Client: The target is a CDGSH iron-sulfur domain-containing protein, with this sequence: MTDEVIIQYRKNGPYIVKGPAKLVDYEGNEYPITGTVALCRCGGSGNKPFCDGTHRRNGFQAEETLAGRTSQTRPTT

The starting antibody Fv, numbered sequentially along each chain, is: VH: QVQLQESGPGLVKPSETLSLTCTVSGFSVSSDAHHWVRQAPGKGLEWLGVITPKGGTEYNTPFTSRLTISVDTSKNQFSLKLSSVTAADTAVYYCARLDKEGDVHWGQGTLVTVSS VL: EIVLTQSPDFQSVTPKEKVTITCRASQSVINVLHWYQQKPDQSPKLLIKHASTLESGIPSRFSGSGSGTDFTLTINSLEAEDAATYYCQQDYIDPITFGQGTKLEIK

Here is the predicted structure of the unmutated complex.
Amino acid sequence: MTDEVIIQYRKNGPYIVKGPAKLVDYEGNEYPITGTVALCRCGGSGNKPFCDGTHRRNGFQAEETLAGRTSQTRPTT
Amino acid sequence: QVQLQESGPGLVKPSETLSLTCTVSGFSVSSDAHHWVRQAPGKGLEWLGVITPKGGTEYNTPFTSRLTISVDTSKNQFSLKLSSVTAADTAVYYCARLDKEGDVHWGQGTLVTVSS
Amino acid sequence: EIVLTQSPDFQSVTPKEKVTITCRASQSVINVLHWYQQKPDQSPKLLIKHASTLESGIPSRFSGSGSGTDFTLTINSLEAEDAATYYCQQDYIDPITFGQGTKLEIK
Repeated sequence: MTDEVIIQYRKNGPYIVKGPAKLVDYEGNEYPITGTVALCRCGGSGNKPFCDGTHRRNGFQAEETLAGRTSQTRPTT
Repeated sequence: QVQLQESGPGLVKPSETLSLTCTVSGFSVSSDAHHWVRQAPGKGLEWLGVITPKGGTEYNTPFTSRLTISVDTSKNQFSLKLSSVTAADTAVYYCARLDKEGDVHWGQGTLVTVSS
Repeated sequence: EIVLTQSPDFQSVTPKEKVTITCRASQSVINVLHWYQQKPDQSPKLLIKHASTLESGIPSRFSGSGSGTDFTLTINSLEAEDAATYYCQQDYIDPITFGQGTKLEIK
């Protein structure tokens, strides 16, 4: 089987990374990932880049789905 | 002082809807996340779901088709409805409030028995 | 879902002893693991948040440690009032899950 990486964003929650992936910081240091990783989307985690549950507490809301999106997302300006 | 109080019928017939209300005192129901957790007699804790300050809900997977959590800001309450109950839904039901500091405030719990 | 497995399920302990309870996660939860105490016929009470942060008002004889998959709750010099069931809980990856519990009795 392929080792597909799936990035799923949760309703009102973190990005969930499933599958074999590398996490590197801006200096190129790797974090050894085992299993599924939850990455902060709300910006409020006290342990960035990882989710720590803060999105449940700070009222983060992001409920958009990809349904109905098109390749044209830019305004005509 | 006591901040959360569960209320509702202690006995529900099979196939009916279990309905509970948690009244929040001293704080706005819309300011924090609110959870429902249950505990079957002699068993461990089971998380049911949450409603967030902005009204988003999440439910534990076995309950997604049967569970509704809602909020009534005018009464400072949040509620649980669990449809199509069976004897397996007999438990003590707790409401809980997760504040912005990460502290958890629990209600006292209410036993709901599902029996004919 | 993340399964939390506690050890032991049950322990009979003598006052003043040091007690350790372990919680193993089926995959890493980083440090997003919390410990609760529940006495008979009472609501759960939060003891430790994010693996090692002691909740306000909790006696300093309680401590938590660990990260990743292996976590420990420690009670230094057990008191009679510490007889309870203890649960670990994670909220790193949905759904929120609890360990099966560890019951401590005083002998």

Consultant: All structures and binding outcomes here are computed predictions, not experimental measurements.

Client: What does light I93M do?

Consultant: It is disfavored by the calculation. Light Ile93, in CDR-L3, rests against target Thr36, and with methionine there the antibody has no reliable predicted pose. A flexible, unbranched side chain may fit that surface less well. Isoleucine stays.

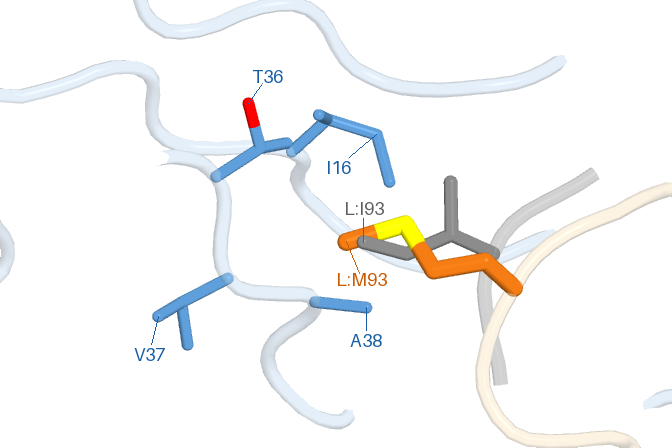
Light I93M is shown by target Ile16, Thr36, Val37 and Ala38, with the old side chain gray, the new one orange and target residues blue. Throughout, dashed lines are the polar contacts of just the one model drawn; the discussion ignores those that don't recur across predictions.

Client: How about light S28Q?

Consultant: Computed binding is essentially unchanged. Light Ser28, in CDR-L1, only grazes target Thr34. Glutamine reaches target Tyr31 with a hydrogen bond, but light Gln27 loses its bond to the backbone of target Thr36. Gain and loss may cancel, and the mutation is not kept.

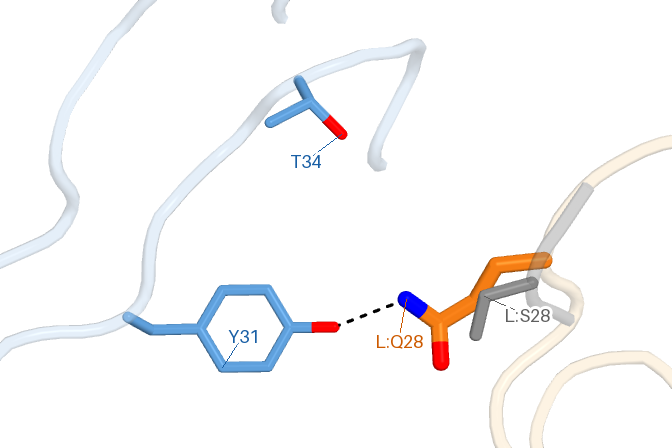
Light S28Q is shown with target Tyr31 and Thr34.

Client: And light D94I?

Consultant: It is expected to reduce affinity, so it is dropped. Light Asp94, in CDR-L3, forms salt bridges with target Arg10 and Arg56. The variant cannot be placed with confidence, perhaps because a bulky hydrophobic group suits this charged patch poorly.

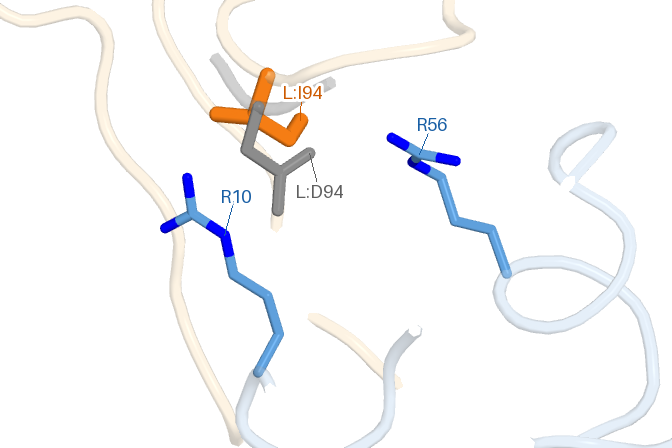
Light D94I appears with target Arg10 and Arg56.

Client: What happens with heavy G56S?

Consultant: Computed binding goes up. Heavy Gly56, in CDR-H2, hardly reaches target Asn12 and Glu63, whereas serine hydrogen-bonds to both. A small hydroxyl group seems to span the gap to these polar side chains. This becomes the working design.

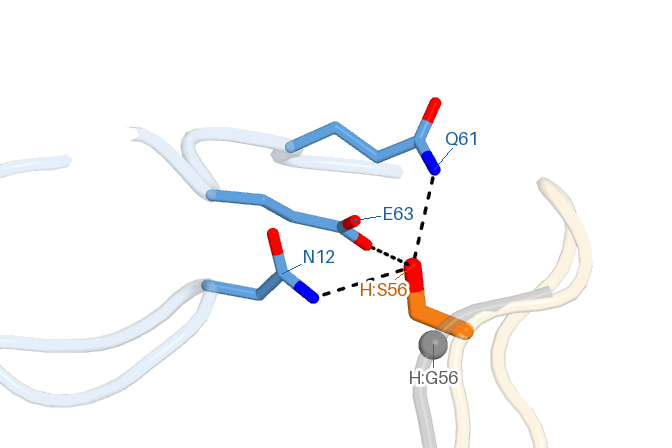
Heavy G56S is drawn with target Asn12, Gln61 and Glu63.

Client: What about heavy L98M + light I93R?

Consultant: The pair is strongly disfavored by the calculation. In the working design, heavy Leu98 of CDR-H3 lies against target Arg56 and Arg57, and light Ile93 against target Thr36. No dependable pose emerges afterward. Extra positive charge may be unwelcome on an arginine-rich surface, but either mutation could be responsible, and neither is kept.

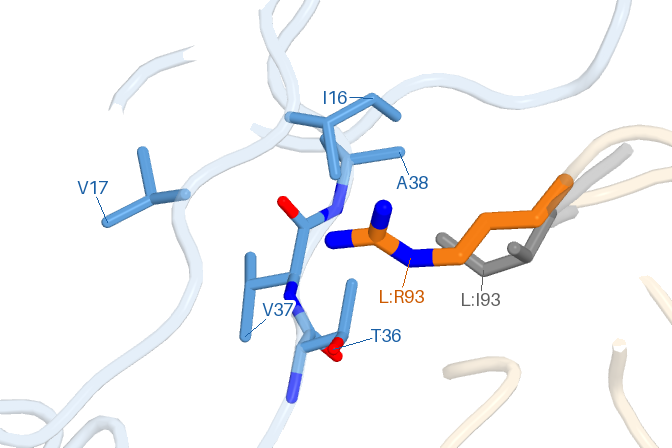
Light I93R, laid onto the earlier design's pose, is shown with target Ile16, Val17, Thr36, Val37 and Ala38.

Client: How does light N31D + H50N fare?

Consultant: Computed binding goes down sharply. Light Asn31 in CDR-L1 hydrogen-bonds to target Asn47, and light His50 in CDR-L2 to the backbone of target Asp52. Aspartate lacks the amide's donor group, and asparagine is shorter than histidine, so either bond might suffer. The new pose is too uncertain to tell, and both mutations are discarded.

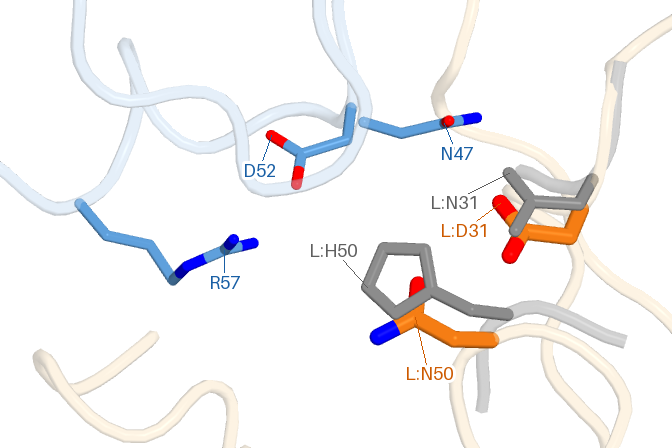
Light N31D + H50N appears with target Asn47, Asp52 and Arg57.

Client: And light I30T?

Consultant: It is expected to hurt badly. Light Ile30, in CDR-L1, sits against target Phe50, and the threonine variant has no trustworthy placement. Threonine offers the aromatic ring less hydrophobic surface, which this design may be unable to spare. The working design stands.

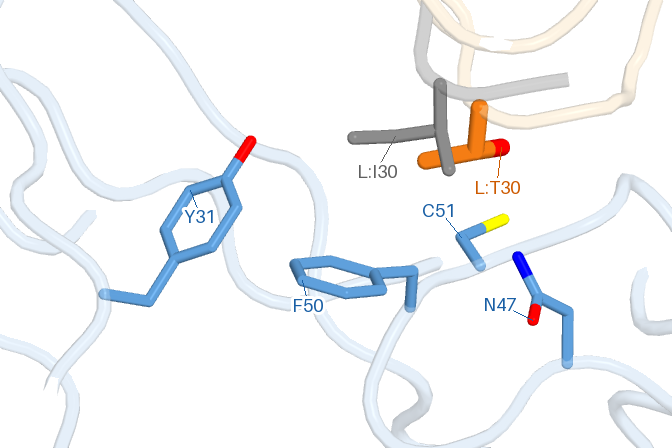
Light I30T is shown with target Tyr31, Asn47, Phe50 and Cys51.

Client: What about heavy L98D + heavy D103T + light I30T?

Consultant: This combination is favored by the calculation and becomes the working design. Heavy Asp98 gives up leucine's contact with target Arg56 but stays against target Arg57, adding a salt bridge to it. Light Thr30 still meets target Phe50 and hydrogen-bonds to target Asn47. Heavy position 103, in CDR-H3, has no consistent target contact either way.

Elsewhere, heavy Glu58 gains a salt bridge to target Arg56, while heavy Thr52 and Pro53 settle against target Arg56 and Arg57, respectively. Hydrogen bonds disappear between heavy Ser56 and target Glu63, light His50 and target Asp52, and light Asp91 and target Arg56.

Since light I30T alone is strongly disfavored, the heavy mutations make the difference. Charge pairing at heavy Asp98 is a plausible reason, though its effect is not separated from that of heavy D103T.

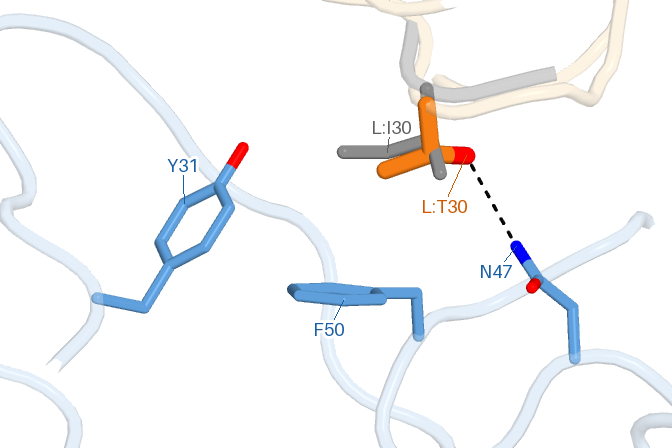
Light I30T is drawn with target Tyr31, Asn47 and Phe50.

Client: What does light Q27L + D94G do?

Consultant: It is expected to enhance affinity, and both mutations carry forward. In CDR-L1, light Leu27 still lies on target Thr36, without glutamine's hydrogen bond to its backbone. Light Asp94, by now bridging only to target Arg56, gives way to a glycine whose backbone bonds to target Arg10.

The backbone of heavy Lys54 gains a bond to target Gln61, and light Ile93 shifts from target Thr36 to Ala38. Light Asp91 loses its salt bridge to target Arg56, and light Tyr92 its contact with target Phe50. Glycine may let the loop adjust where isoleucine cannot, but the background differs and neither mutation can take sole credit.

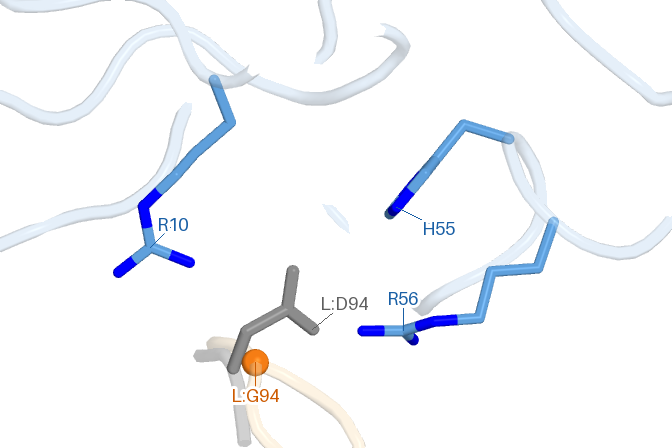
Light D94G appears with target Arg10, His55 and Arg56.

Client: And light N31S + E55Q?

Consultant: Computed binding goes up, so both join the working design. Light Ser31 only brushes target Asn47, where asparagine makes a hydrogen bond. Light position 55, in CDR-L2, has no stable target contact before or after, and light Lys49 now sits near the similarly charged target Arg57. These contacts do not explain the gain.

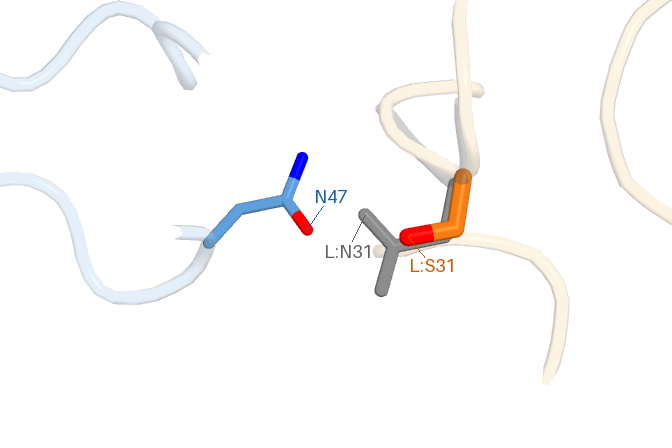
Light N31S is shown with target Asn47.

Client: How about heavy T52M + heavy K54G + light T30L?

Consultant: That is expected to reduce affinity greatly. Heavy Thr52 lies against target Arg56 and Gly59. Heavy Lys54 meets target Gly59 and Gln61, bonding to the latter through its own backbone, and light Thr30 engages target Asn47 and Phe50. The variant finds no convincing pose. Methionine might crowd CDR-H2, glycine might loosen it, and leucine lacks threonine's hydroxyl. None is kept.

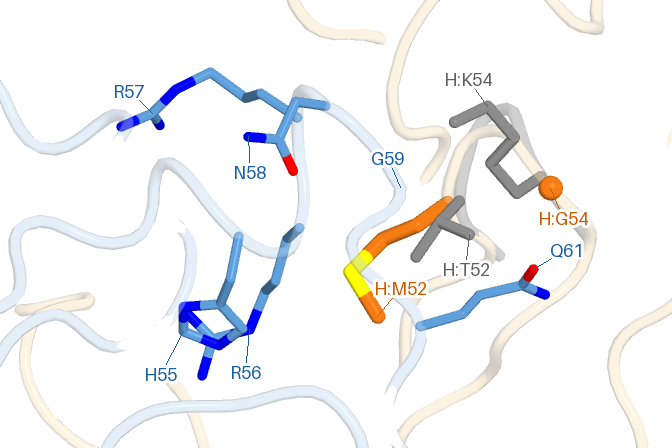
Heavy K54G + T52M, laid onto the earlier design's pose, is shown with target His55, Arg56, Arg57, Asn58, Gly59 and Gln61.

Client: What comes of heavy T52Y + D98E?

Consultant: Computed binding goes down steeply, and the pair is dropped. With no reliable pose, the fate of heavy Thr52's packing and heavy Asp98's salt bridge to target Arg57 is unknown. Tyrosine may be too large beside target Arg56 and Gly59, while glutamate keeps the charge but could carry it too far out.

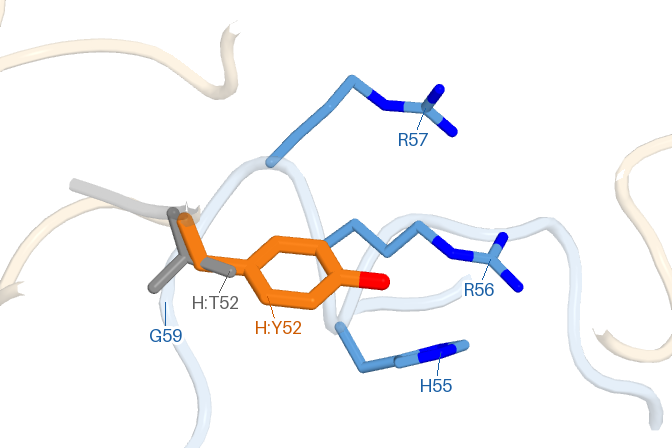
Heavy T52Y, laid onto the earlier design's pose, appears with target His55, Arg56, Arg57 and Gly59.

Client: And heavy T52S + heavy E58R + light L27E?

Consultant: The calculation strongly disfavors it, and its placement is uncertain. Heavy Glu58, in CDR-H2, pairs with target Arg56, so arginine could turn attraction into repulsion. Serine removes a methyl group from heavy Thr52, and glutamate puts a charge where light Leu27 touches target Thr36. Any of these may contribute, and the working design is unchanged.

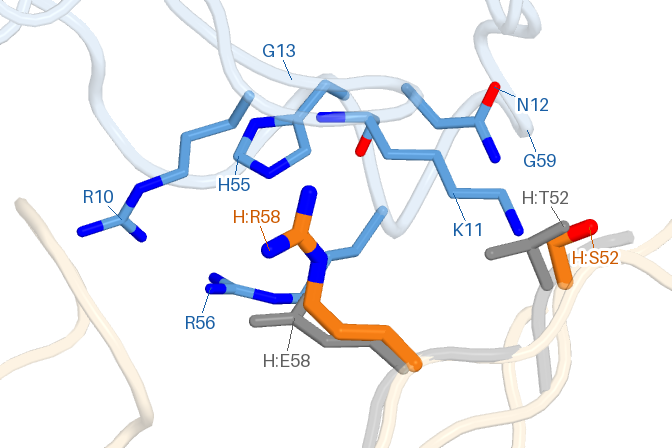
Heavy E58R + T52S, laid onto the earlier design's pose, is drawn with target Arg10, Lys11, Asn12, Gly13, His55, Arg56 and Gly59.

Client: What about heavy T52I + light I93N?

Consultant: It is expected to hurt severely and is set aside. Light Ile93 now nestles against target Ile16 and Ala38, a hydrophobic patch that probably suits asparagine poorly. Heavy T52I replaces a hydroxyl with a larger nonpolar group beside target Arg56 and Gly59. No credible pose remains to help tell these effects apart.

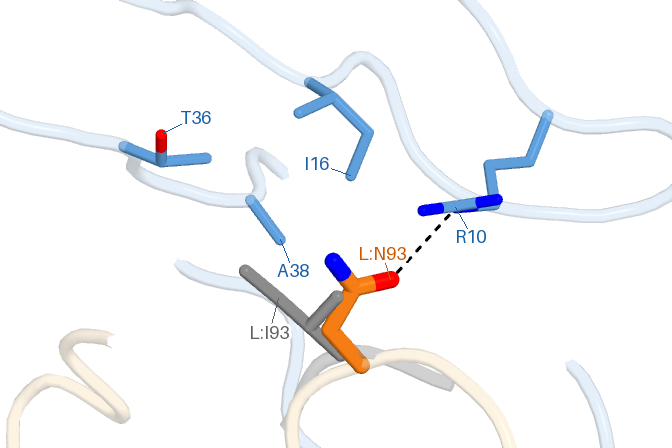
Light I93N is shown with target Arg10, Ile16, Thr36 and Ala38.

Client: How does heavy K54L + light K49M fare?

Consultant: Computed binding goes down by a large margin, so both lysines stay. Heavy Leu54 preserves the contacts with target Gly59 and Gln61, backbone bond included. Light Met49, in the framework, removes the positive charge near target Arg57 and makes no lasting contact.

However, heavy Thr52 leaves target Gly59, light Ile93 leaves target Ile16, and the backbone of light Asp91 loses the bond to target Arg56 that it has regained in the working design. These losses may outweigh any relief of repulsion.

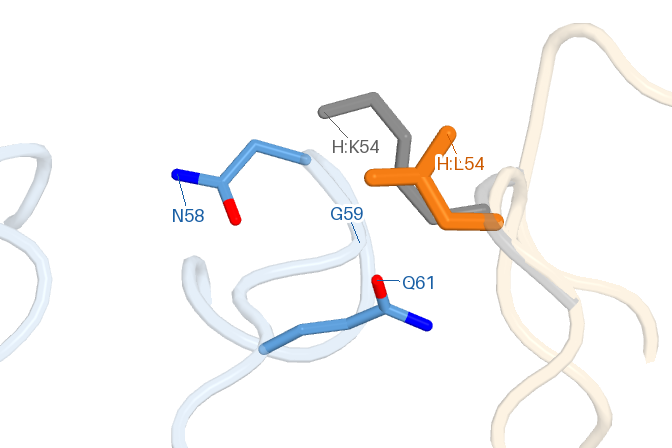
Heavy K54L appears with target Asn58, Gly59 and Gln61.

Client: And heavy S56Y?

Consultant: It is disfavored by the calculation. Heavy Ser56 now hydrogen-bonds to target Gln61, and tyrosine does so too while leaning against it. But heavy Lys54 loses its bond and packing there, and heavy Thr52 loses target Gly59. The ring may displace its neighbors, and serine stays.

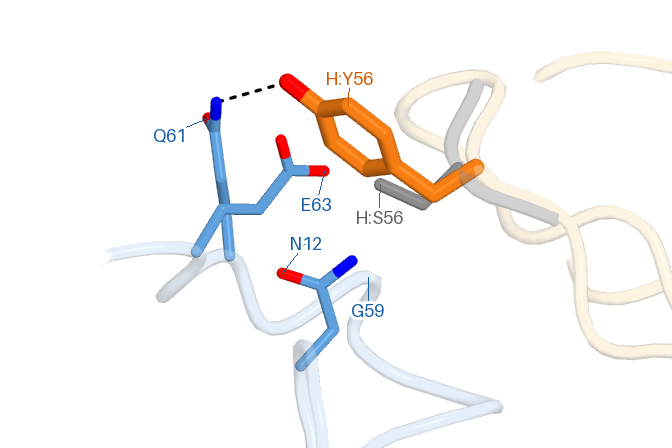
Heavy S56Y is drawn with target Asn12, Gly59, Gln61 and Glu63.

Client: Which design is best overall?

Consultant: The one with heavy G56S + L98D + D103T and light Q27L + I30T + N31S + E55Q + D94G. Its computed binding is far above the start's, with moderate confidence in the predicted interface. Its sequence is: VH: QVQLQESGPGLVKPSETLSLTCTVSGFSVSSDAHHWVRQAPGKGLEWLGVITPKGSTEYNTPFTSRLTISVDTSKNQFSLKLSSVTAADTAVYYCARDDKEGTVHWGQGTLVTVSS VL: EIVLTQSPDFQSVTPKEKVTITCRASLSVTSVLHWYQQKPDQSPKLLIKHASTLQSGIPSRFSGSGSGTDFTLTINSLEAEDAATYYCQQDYIGPITFGQGTKLEIK

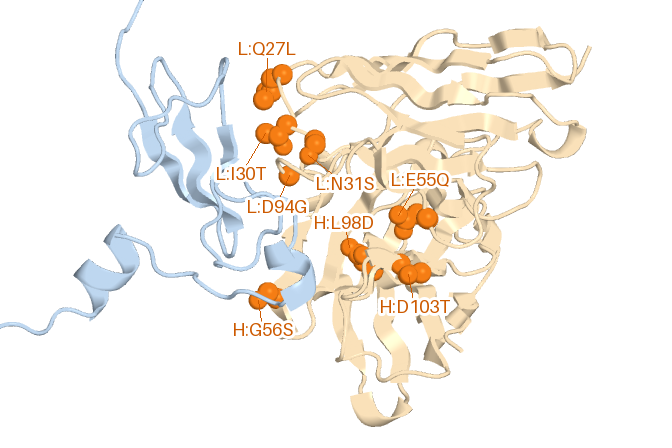
The whole final complex shows the target in pale blue and the binder in pale orange, with side chains that differ from the start as orange spheres.

Client: So what does this target want from a binder?

Consultant: The predictions favor acidic side chains facing its helical arginines: heavy Glu58 at target Arg56, and heavy Asp98 and light Asp91 at target Arg57. Around target Gly59 and Gln61, they favor a CDR-H2 with heavy Thr52, Pro53, Lys54 and a small, polar Ser56.

On the light chain, they favor hydrophobic or aromatic packing: Leu27 on target Thr36, Tyr92 on target Val37, Ala38 and Cys51, Ile93 on target Ile16 and Ala38, and Ile96 on target Arg56. Light Gly94 offers its backbone to target Arg10, and light Thr30 serves target Asn47 and Phe50, though each is favored only as part of a combination.

They argue against a bulky ring at heavy 56, isoleucine at light 94 and replacing light Ile93. Changing heavy Thr52 or reversing the charge of heavy Glu58 also looks risky, although that evidence comes only from combined mutations. Even removing an apparent charge clash can accompany lower predicted affinity, so judge each mutation by the whole interface.